A leucine flanked by lysines, on a strand of SsrA-binding protein, marks the site considered here. That protein is the target, and its partner is a 76-residue minibinder. Every structure and binding effect below is predicted by computer, with nothing measured in a laboratory.

Target sequence: MSKAQSKNILNTNRKAHHRYHILETVEAGIVLTGSEVKSAKTGGLNLSDSYAVLKNGEAWLLNCHIAPYAYDALGMRQAEPTRSRKLLLKKQEIAKMMSKAQAKGWTVIPVEVYVNEKGLVKVLLGLAQGKSGPDRRDDIKRKDLERELGRKYKLH

Starting binder sequence: QNEFDFDEEDLDEETRDLIQFIRETAKNFPPEVIRKMIELFVEEVQDEDWSEETLMDLAIWIIENLAAEAEAEEQQ

Predicted structure:
């Protein structure tokens, strides 16, 4: 227990660990409005059922719920609670994640959201593979099984 | 007061342009808040792995986070 750490966790995606093997993680910024930042920092952010999408060289967080900020009594400038939000990742991180998601059928999910020591809201993303059959009788895409075999080589 | 660990002239053009964007976008905030926004932006950019589109969003991300903190502190 040696290093200082000033990570203030705002929400943990417990469903992510239940439904997926989290194979890799990467940290991203997330573009929020000022009211969304206030809401997230006061407990209004929920990662359940959220996930990330990579397209056109960008990363986006979908279906993340941020409650309207409670002290905005007028309620008028509230962003849609589950609007899509841009994730801030370096070019090489985006390229690596896109390559793995496309090649292996992995999905990108948020694992936790926290405030770092600089006061910035960050999202820890996981590259994840669905556990076999959480949806028991799933219409299996044969490719998912092939990707499970491939992941053993990556842990190398 | 000259407060930055960097010289703006040593930064690349995209970074300088975005520092100017920060100054213009946040011009109504206290100078100390603007200064911190710029410091954090330069720290986050140092690793030139960012795309140009993401650099703009990085600046916005920092502005929104620090503006929200400054507004919350004033309302207490």
């Amino acid at each position: 227990m040696s290093k200082a750490q000033s990570k203030n966790i705002l929400n943990t995606n417990r469903k992510a660990h239940h439904r997926y093997h989290i194979l890799e993680t990467v940290e991203a910024g997330i573009v929020l409005t000022g009211s969304e930042v206030k809401s997230a920092k006061t407990g209004g952010l929920n990662l359940s059922d959220s996930y990330a999408v990579l397209k056109n060289g960008e990363a986006w967080l979908l279906n993340c719920h941020i409650a309207p900020y409670a002290y905005d009594a007028l309620g008028m400038r509230q962003a849609e609670p589950t609007r899509s939000r841009k994730l801030l990742l370096k070019k090489q991180e985006i390229a690596k994640m896109m390559s793995k998601a496309q090649a292996k059928g992995w999905t990108v999910i948020p694992v936790e959201v926290y405030v770092n020591e600089k006061g910035l809201v960050k999202v820890l993303l996981g590259l994840a593979q669905g556990k076999s059959g959480p949806d028991r009788r799933d219409d299996i895409k044969r490719k998912d099984l092939e990707r499970e075999l491939g992941r053993k080589y990556k842990l190398h | 007061q000259n407060e930055f660990d960097f010289d703006e002239e040593d930064l690349d053009e995209e970074t300088r342009d975005l520092i100017q964007f920060i100054r213009e976008t946040a011009k109504n905030f206290p100078p100390e808040v603007i200064r911190k926004m710029i410091e954090l932006f330069v720290e986050e950019v140092q690793d030139e792995d960012w795309s140009e589109e993401t650099l703009m969003d990085l600046a916005i991300w920092i502005i929104e986070n620090l503006a929200a903190e400054a507004e919350a502190e004033e309302q207490q």

The leucine is target L120, and binder L40, W61, I62 and N65 all begin in contact with it. The binder meets the target through helix 2, helix 3 and the loop between them. Each variant makes one replacement in the parent, the best design so far, and is compared with it.

Is D47→Q, in the binder's loop, a good idea or a bad one for binding? A bad one: predicted binding drops. D47 rests against target K90 and forms a salt bridge with it, whereas glutamine cannot be placed with confidence. Losing the negative charge beside the lysine is the likely cost, and D47 stays.

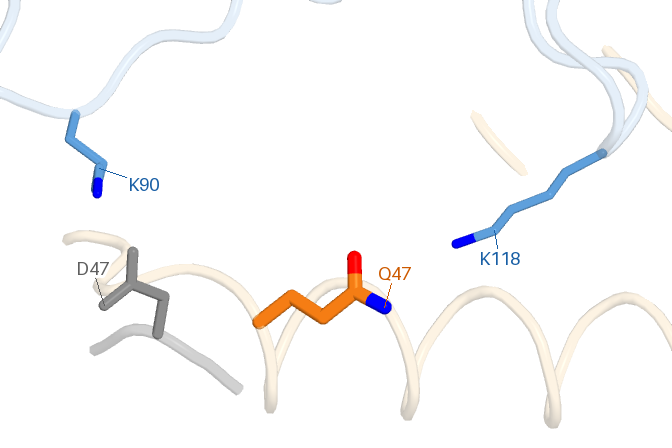
D47→Q near target K90 and K118, with the old side chain in gray, the new one in orange and the target's residues in blue. Here and below, any dashes link polar atoms that lie close in one sampled model; some don't hold up in repeat predictions, and the text doesn't count them.

Should the L58→I variant, in binder helix 3, bind worse than the parent? No, it is predicted to bind far better. Leucine only grazes target L88, while isoleucine settles against it, although binder N65 loses contact with target V37. Branching nearer the backbone may suit this nonpolar spot on the strand, but one contact hardly explains so large a gain. This variant becomes the parent.

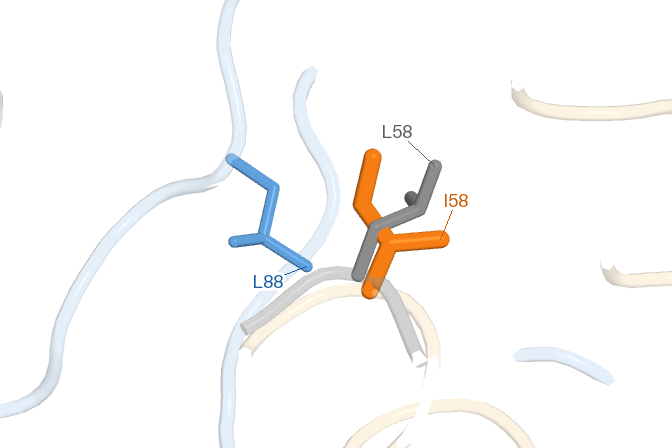
L58→I beside target L88.

What is the verdict on E64→P in binder helix 3: tighter, looser or the same? Far looser, by prediction. E64 lies against target T33 and hydrogen-bonds to the backbone of target G34; proline takes no well-defined position. It cannot reproduce glutamate's polar contact and, lacking a backbone NH, probably disturbs the helix too. The parent keeps E64.

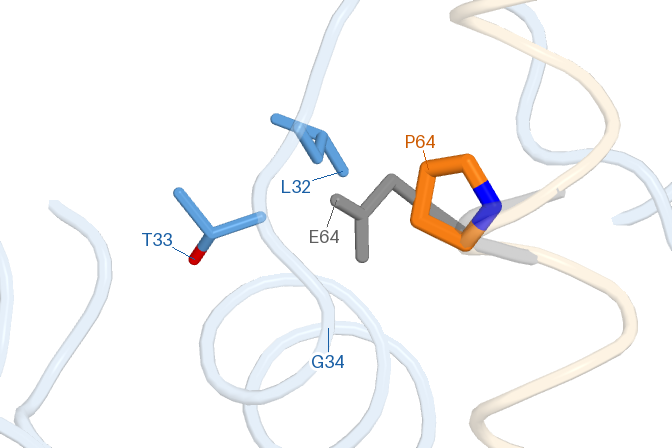
E64→P with target L32, T33 and G34.

Does D49→E in the loop make the binder less sticky toward the target? Yes, it is expected to be less sticky. D49 makes a backbone-to-backbone hydrogen bond with target K91 and also bonds to the backbone of target Q92. Glutamate holds no lasting contact, and binder W50 slips off target L88. The charge is unchanged, so the extra length probably upsets the loop's fit. D49 is retained.

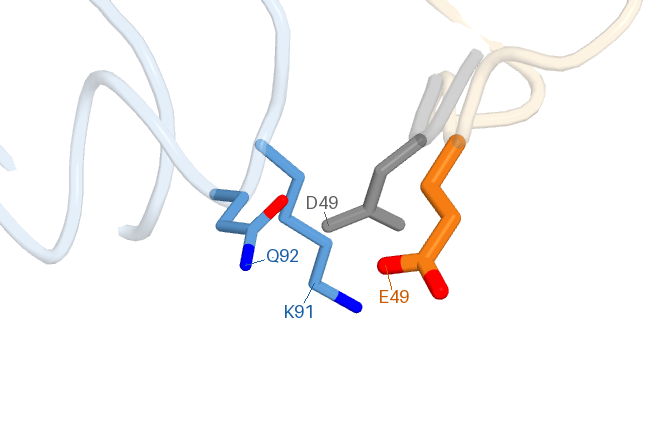
D49→E with target K91 and Q92.

Is Q75→E, near the end of binder helix 3, harmful or helpful to the complex? Helpful, according to the prediction. Glutamine has no stable partner, but glutamate forms a salt bridge with target K38 and a hydrogen bond to target Y69. These apparently outweigh the nearby negative charge of target D72. Elsewhere, binder N65 regains target V37 and binder I58 loosens from target L88. E75 is carried forward.

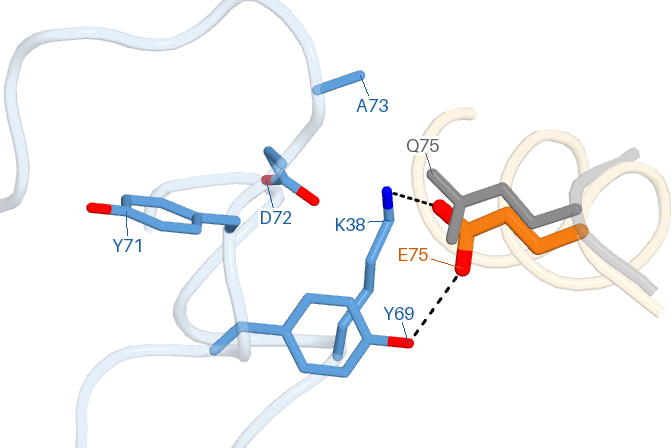
Q75→E among target K38, Y69, Y71, D72 and A73.

How about E75→Y at the same position, good idea or bad? Bad, with a large fall in predicted binding. Tyrosine gives up both the salt bridge to target K38 and the hydrogen bond to target Y69, and finds nothing lasting in exchange. Gains elsewhere, including a bridge from binder E44 to target K122, do not compensate. Since both neutral residues trail glutamate, the charge seems to matter. E75 stays.

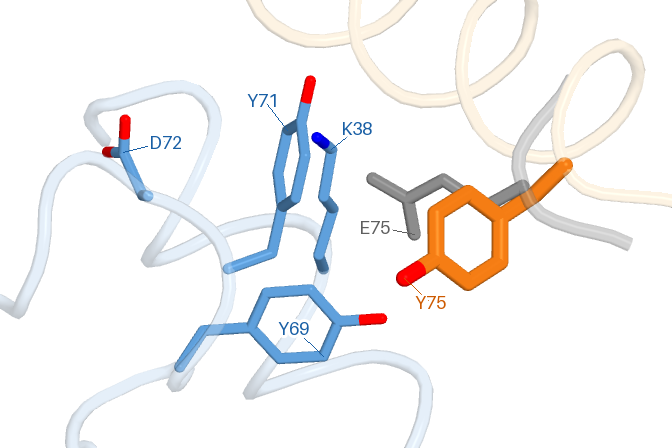
E75→Y near target K38, Y69, Y71 and D72.

Would W50→D in the binder's loop be expected to bind worse than the parent? Yes, far worse. Tryptophan lies across target L89 and K90, while aspartate engages nothing consistently despite the lysines nearby. Binder D49 and S51 also lose their respective backbone bond and packing with target K91, which suggests that the broad ring positions the whole loop. W50 is kept.

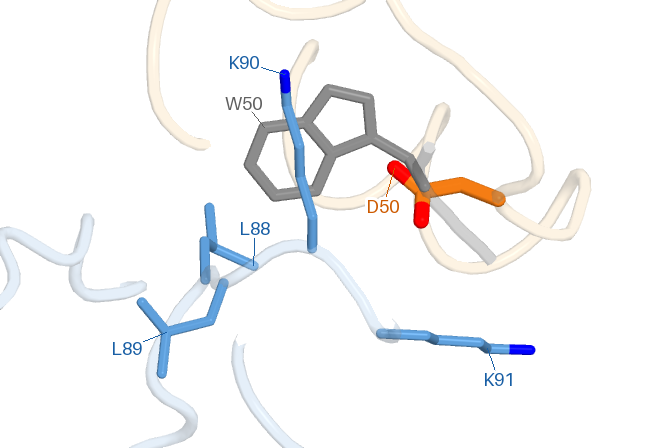
W50→D alongside target L88, L89, K90 and K91.

Tighter, looser or the same with N65→H in binder helix 3? Looser, as modelled. Asparagine touches target V37 and L120 and hydrogen-bonds to the backbone of target V121. Histidine keeps all of this and adds packing against V121, but binder W61 loses its own bond to that backbone. The ring may crowd its neighbor, though with other contacts gained elsewhere the explanation is uncertain. N65 remains.

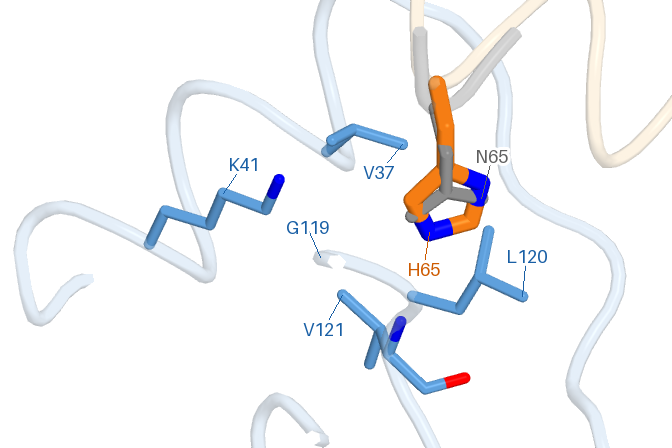
N65→H with target V37, K41, G119, L120 and V121.

With D57→F in helix 3, does the binder lose some of its grip? Yes, its predicted grip weakens. Aspartate both touches target K86 and forms a salt bridge with it. Phenylalanine still touches K86 and reaches target V31, but cannot pair with the charge. Contacts elsewhere shift both ways; the simplest reading is that added nonpolar contact does not repay the lost bridge. The parent keeps D57.

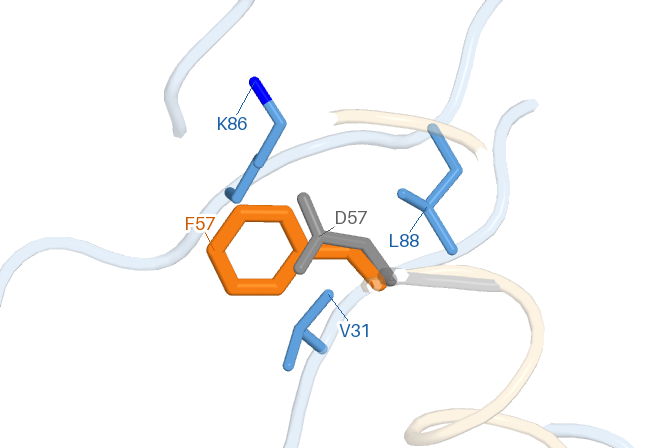
D57→F near target V31, K86 and L88.

Does W61→L in binder helix 3 harm the complex or help it? Neither; the computed effect is roughly neutral. Tryptophan covers target G29, L88, L120 and K122 and hydrogen-bonds to the backbones of target I30 and V121. Leucine loses those bonds but sits against G29, I30, L88 and L120, while binder T54 and D57 close in on L88 and binder E44 pairs with K122. These adjustments may offset the missing ring. With no clear gain, W61 stays.

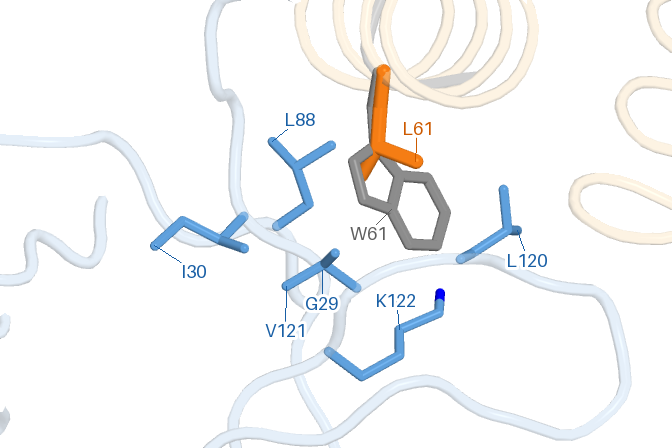
W61→L among target G29, I30, L88, L120, V121 and K122.

Good idea or bad to make E71→W in binder helix 3? Bad; predicted affinity falls steeply. Glutamate's salt bridge with target K38 gives way to simple packing against that lysine, and binder E75 loses its hydrogen bond to target Y69. The bulky ring probably costs both a charge pair and the fit of its neighbor. E71 is retained.

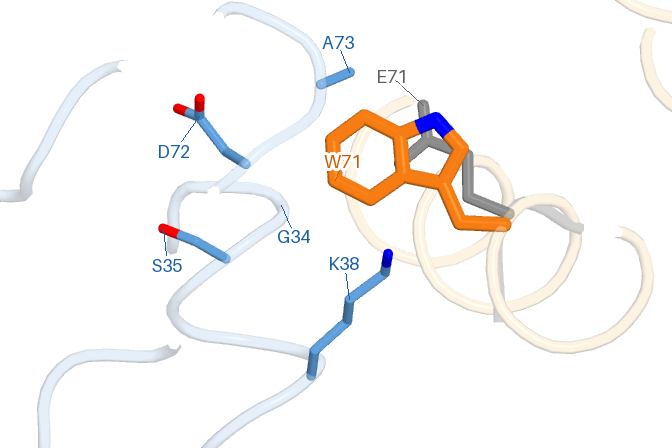
E71→W near target G34, S35, K38, D72 and A73.

Should L40→G in binder helix 2 leave binding weaker than the parent's? Yes, much weaker in the prediction. Leucine leans on target K118, and glycine has no side chain to do so. Binder E44 and D47 gain salt bridges, to no avail, and binder E75 loses its bond to target Y69. Glycine's flexibility may weaken the helix as well. The variant is set aside.

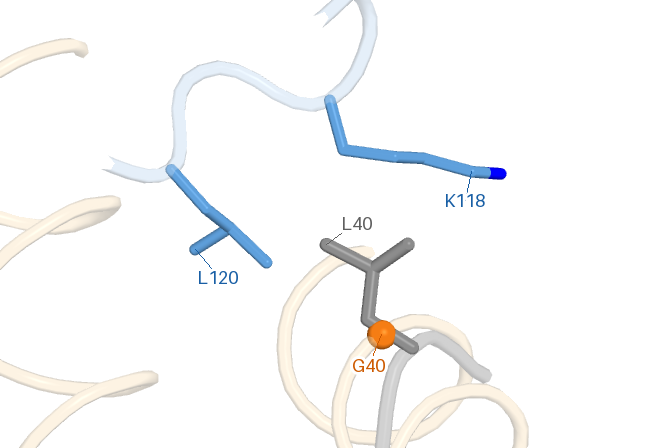
L40→G with target K118 and L120.

And the verdict on L40→I at that position: tighter, looser or unchanged? Tighter, by prediction. Isoleucine rests against target K118 just as leucine does, so the contacts do not explain the gain. Taken with the glycine result, it suggests that a nonpolar side chain is useful against the lysine's hydrocarbon stem and that its shape matters. I40 joins the parent.

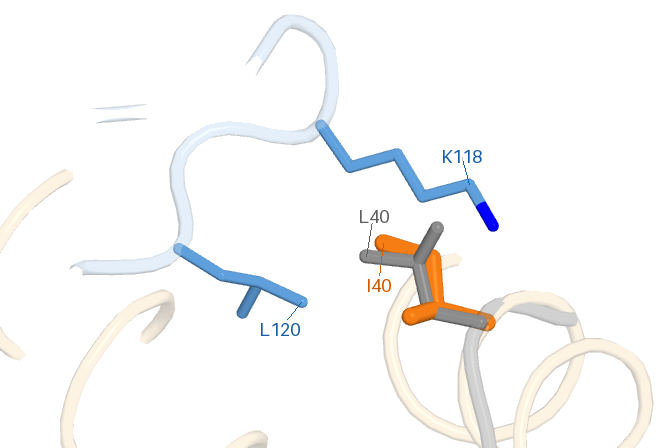
L40→I with target K118 and L120.

Does A72→M in helix 3 make the binder less sticky? No, it is predicted to become stickier. Alanine makes no sustained contact, whereas methionine reaches target K38, the lysine already paired with binder E71 and E75. A flexible nonpolar chain can plausibly lie along the lysine's stem while leaving its charged tip to the glutamates. M72 is carried forward.

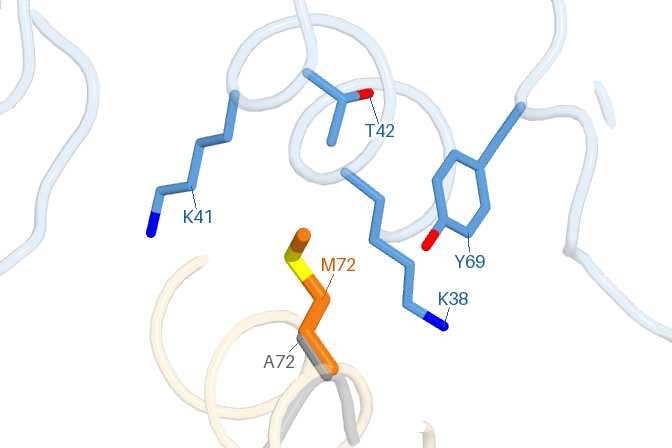
A72→M among target K38, K41, T42 and Y69.

Is I58→W in binder helix 3 harmful or helpful? Very harmful to the modelled complex. In this parent, isoleucine only brushes target L88. Tryptophan presses against it, but binder D49 loses its backbone hydrogen bond, packing and salt bridge with target K91. Touching L88 is therefore not enough; the large ring probably pushes the loop out of place. I58 stays.

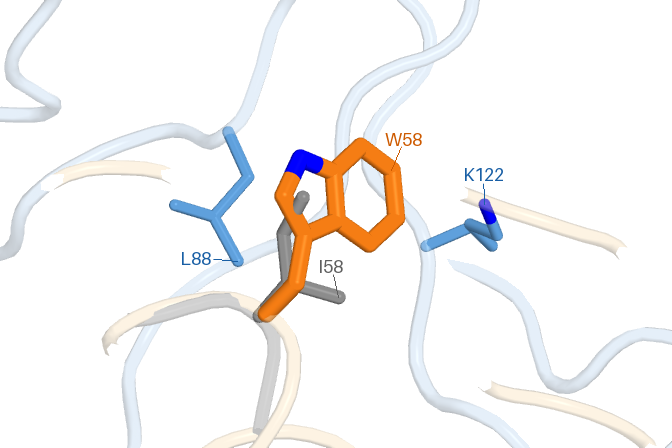
I58→W near target L88 and K122.

Is E53→N, early in binder helix 3, a good or a bad idea? Neither, really: predicted binding holds steady. Glutamate sits near the like charge of target E58. Asparagine removes that pairing and makes only glancing contact with target K86. The repulsion was perhaps mild to begin with, and the parent keeps E53.

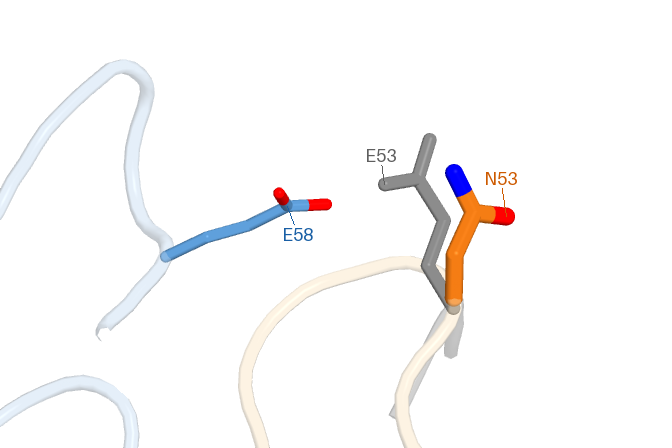
E53→N beside target E58.

Should the E74→A variant, in binder helix 3, bind worse than the parent? No, it is expected to bind about as well. Neither residue holds a contact with the target. Unlike neighboring binder E75, this glutamate has no partner across the interface, which probably makes its charge dispensable. The parent is unchanged.

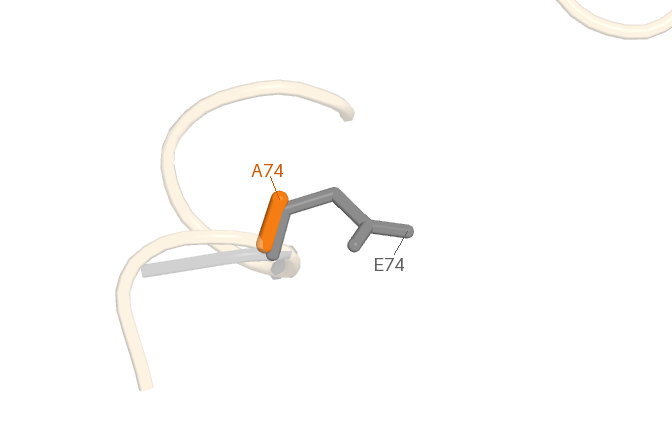
E74→A, with no target residue close enough to be drawn.

Tighter, looser or the same for M72→W in binder helix 3? Looser, as computed. Tryptophan trades methionine's contact with target K38 for contacts with target T42 and Y69, and binder D49 loses its hydrogen bond to the backbone of target Q92. Alanine and tryptophan both miss K38 and both trail methionine, so reaching that lysine seems to count for more than bulk. M72 remains.

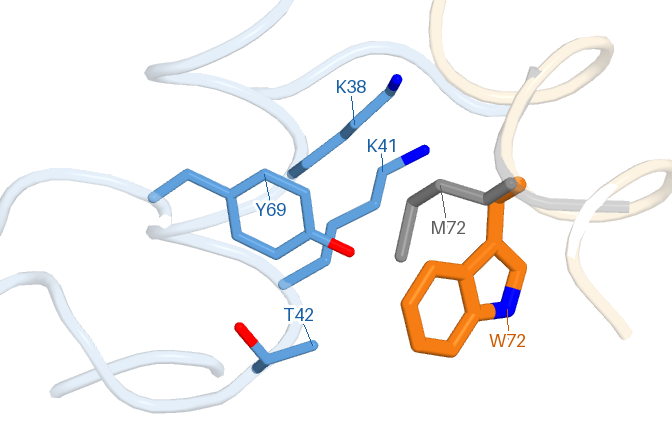
M72→W among target K38, K41, T42 and Y69.

With K36→R in helix 2, does the binder become less sticky? No, it is predicted to be about equally sticky. Lysine and arginine each just skim target K118. Exchanging one long positive side chain for another at the rim appears to alter little, and K36 stays.

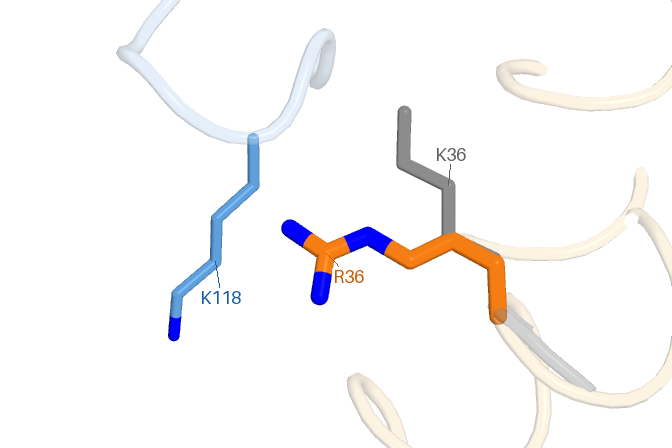
K36→R beside target K118.

The best design overall carries L58→I, Q75→E, L40→I and A72→M. It is predicted to bind far better than the starting binder, and its interface is modelled with confidence.

Final binder sequence: QNEFDFDEEDLDEETRDLIQFIRETAKNFPPEVIRKMIEIFVEEVQDEDWSEETLMDIAIWIIENLAAEAEMEEEQ

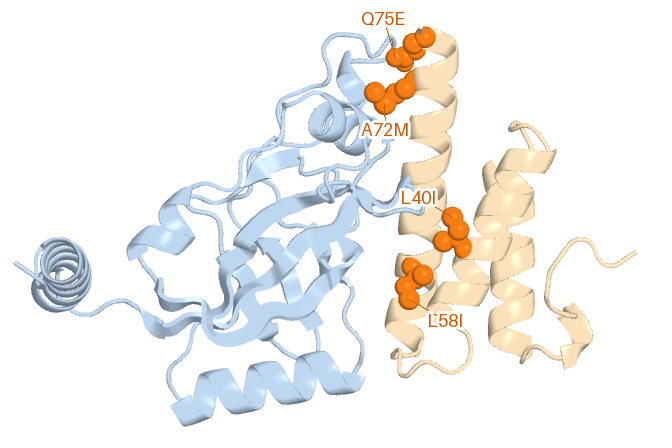
The whole final complex, with the target in pale blue, the binder in pale orange and the side chains that differ from the start as orange spheres.

The predictions favor a binder that meets this target's lysines with both charge and packing. Acidic side chains are preferred at binder 47 near target K90, at 57 for target K86, and at 71 and 75 for target K38. Medium-sized nonpolar side chains complement them: isoleucine at binder 40 against target K118, methionine at 72 against target K38, and isoleucine at 58 near target L88.

They also favor keeping the contacts that appear to position the binder. In its loop, the short D49 and the broad W50 fit along target L88 to Q92. In helix 3, E64 and N65 bond to the target's backbone, and position 61 covers the patch around target L88 and L120, where tryptophan and leucine serve about equally. Binder 36, 53 and 74 tolerate the replacements tried.

The predictions count against removing paired charges, lengthening binder D49, enlarging N65 to histidine, swapping W50 for a small acid, and putting glycine or proline at helical contact positions. They also discourage aromatic rings at binder 57, 58, 71, 72 and 75, where each one tried does worse than the residue it replaces.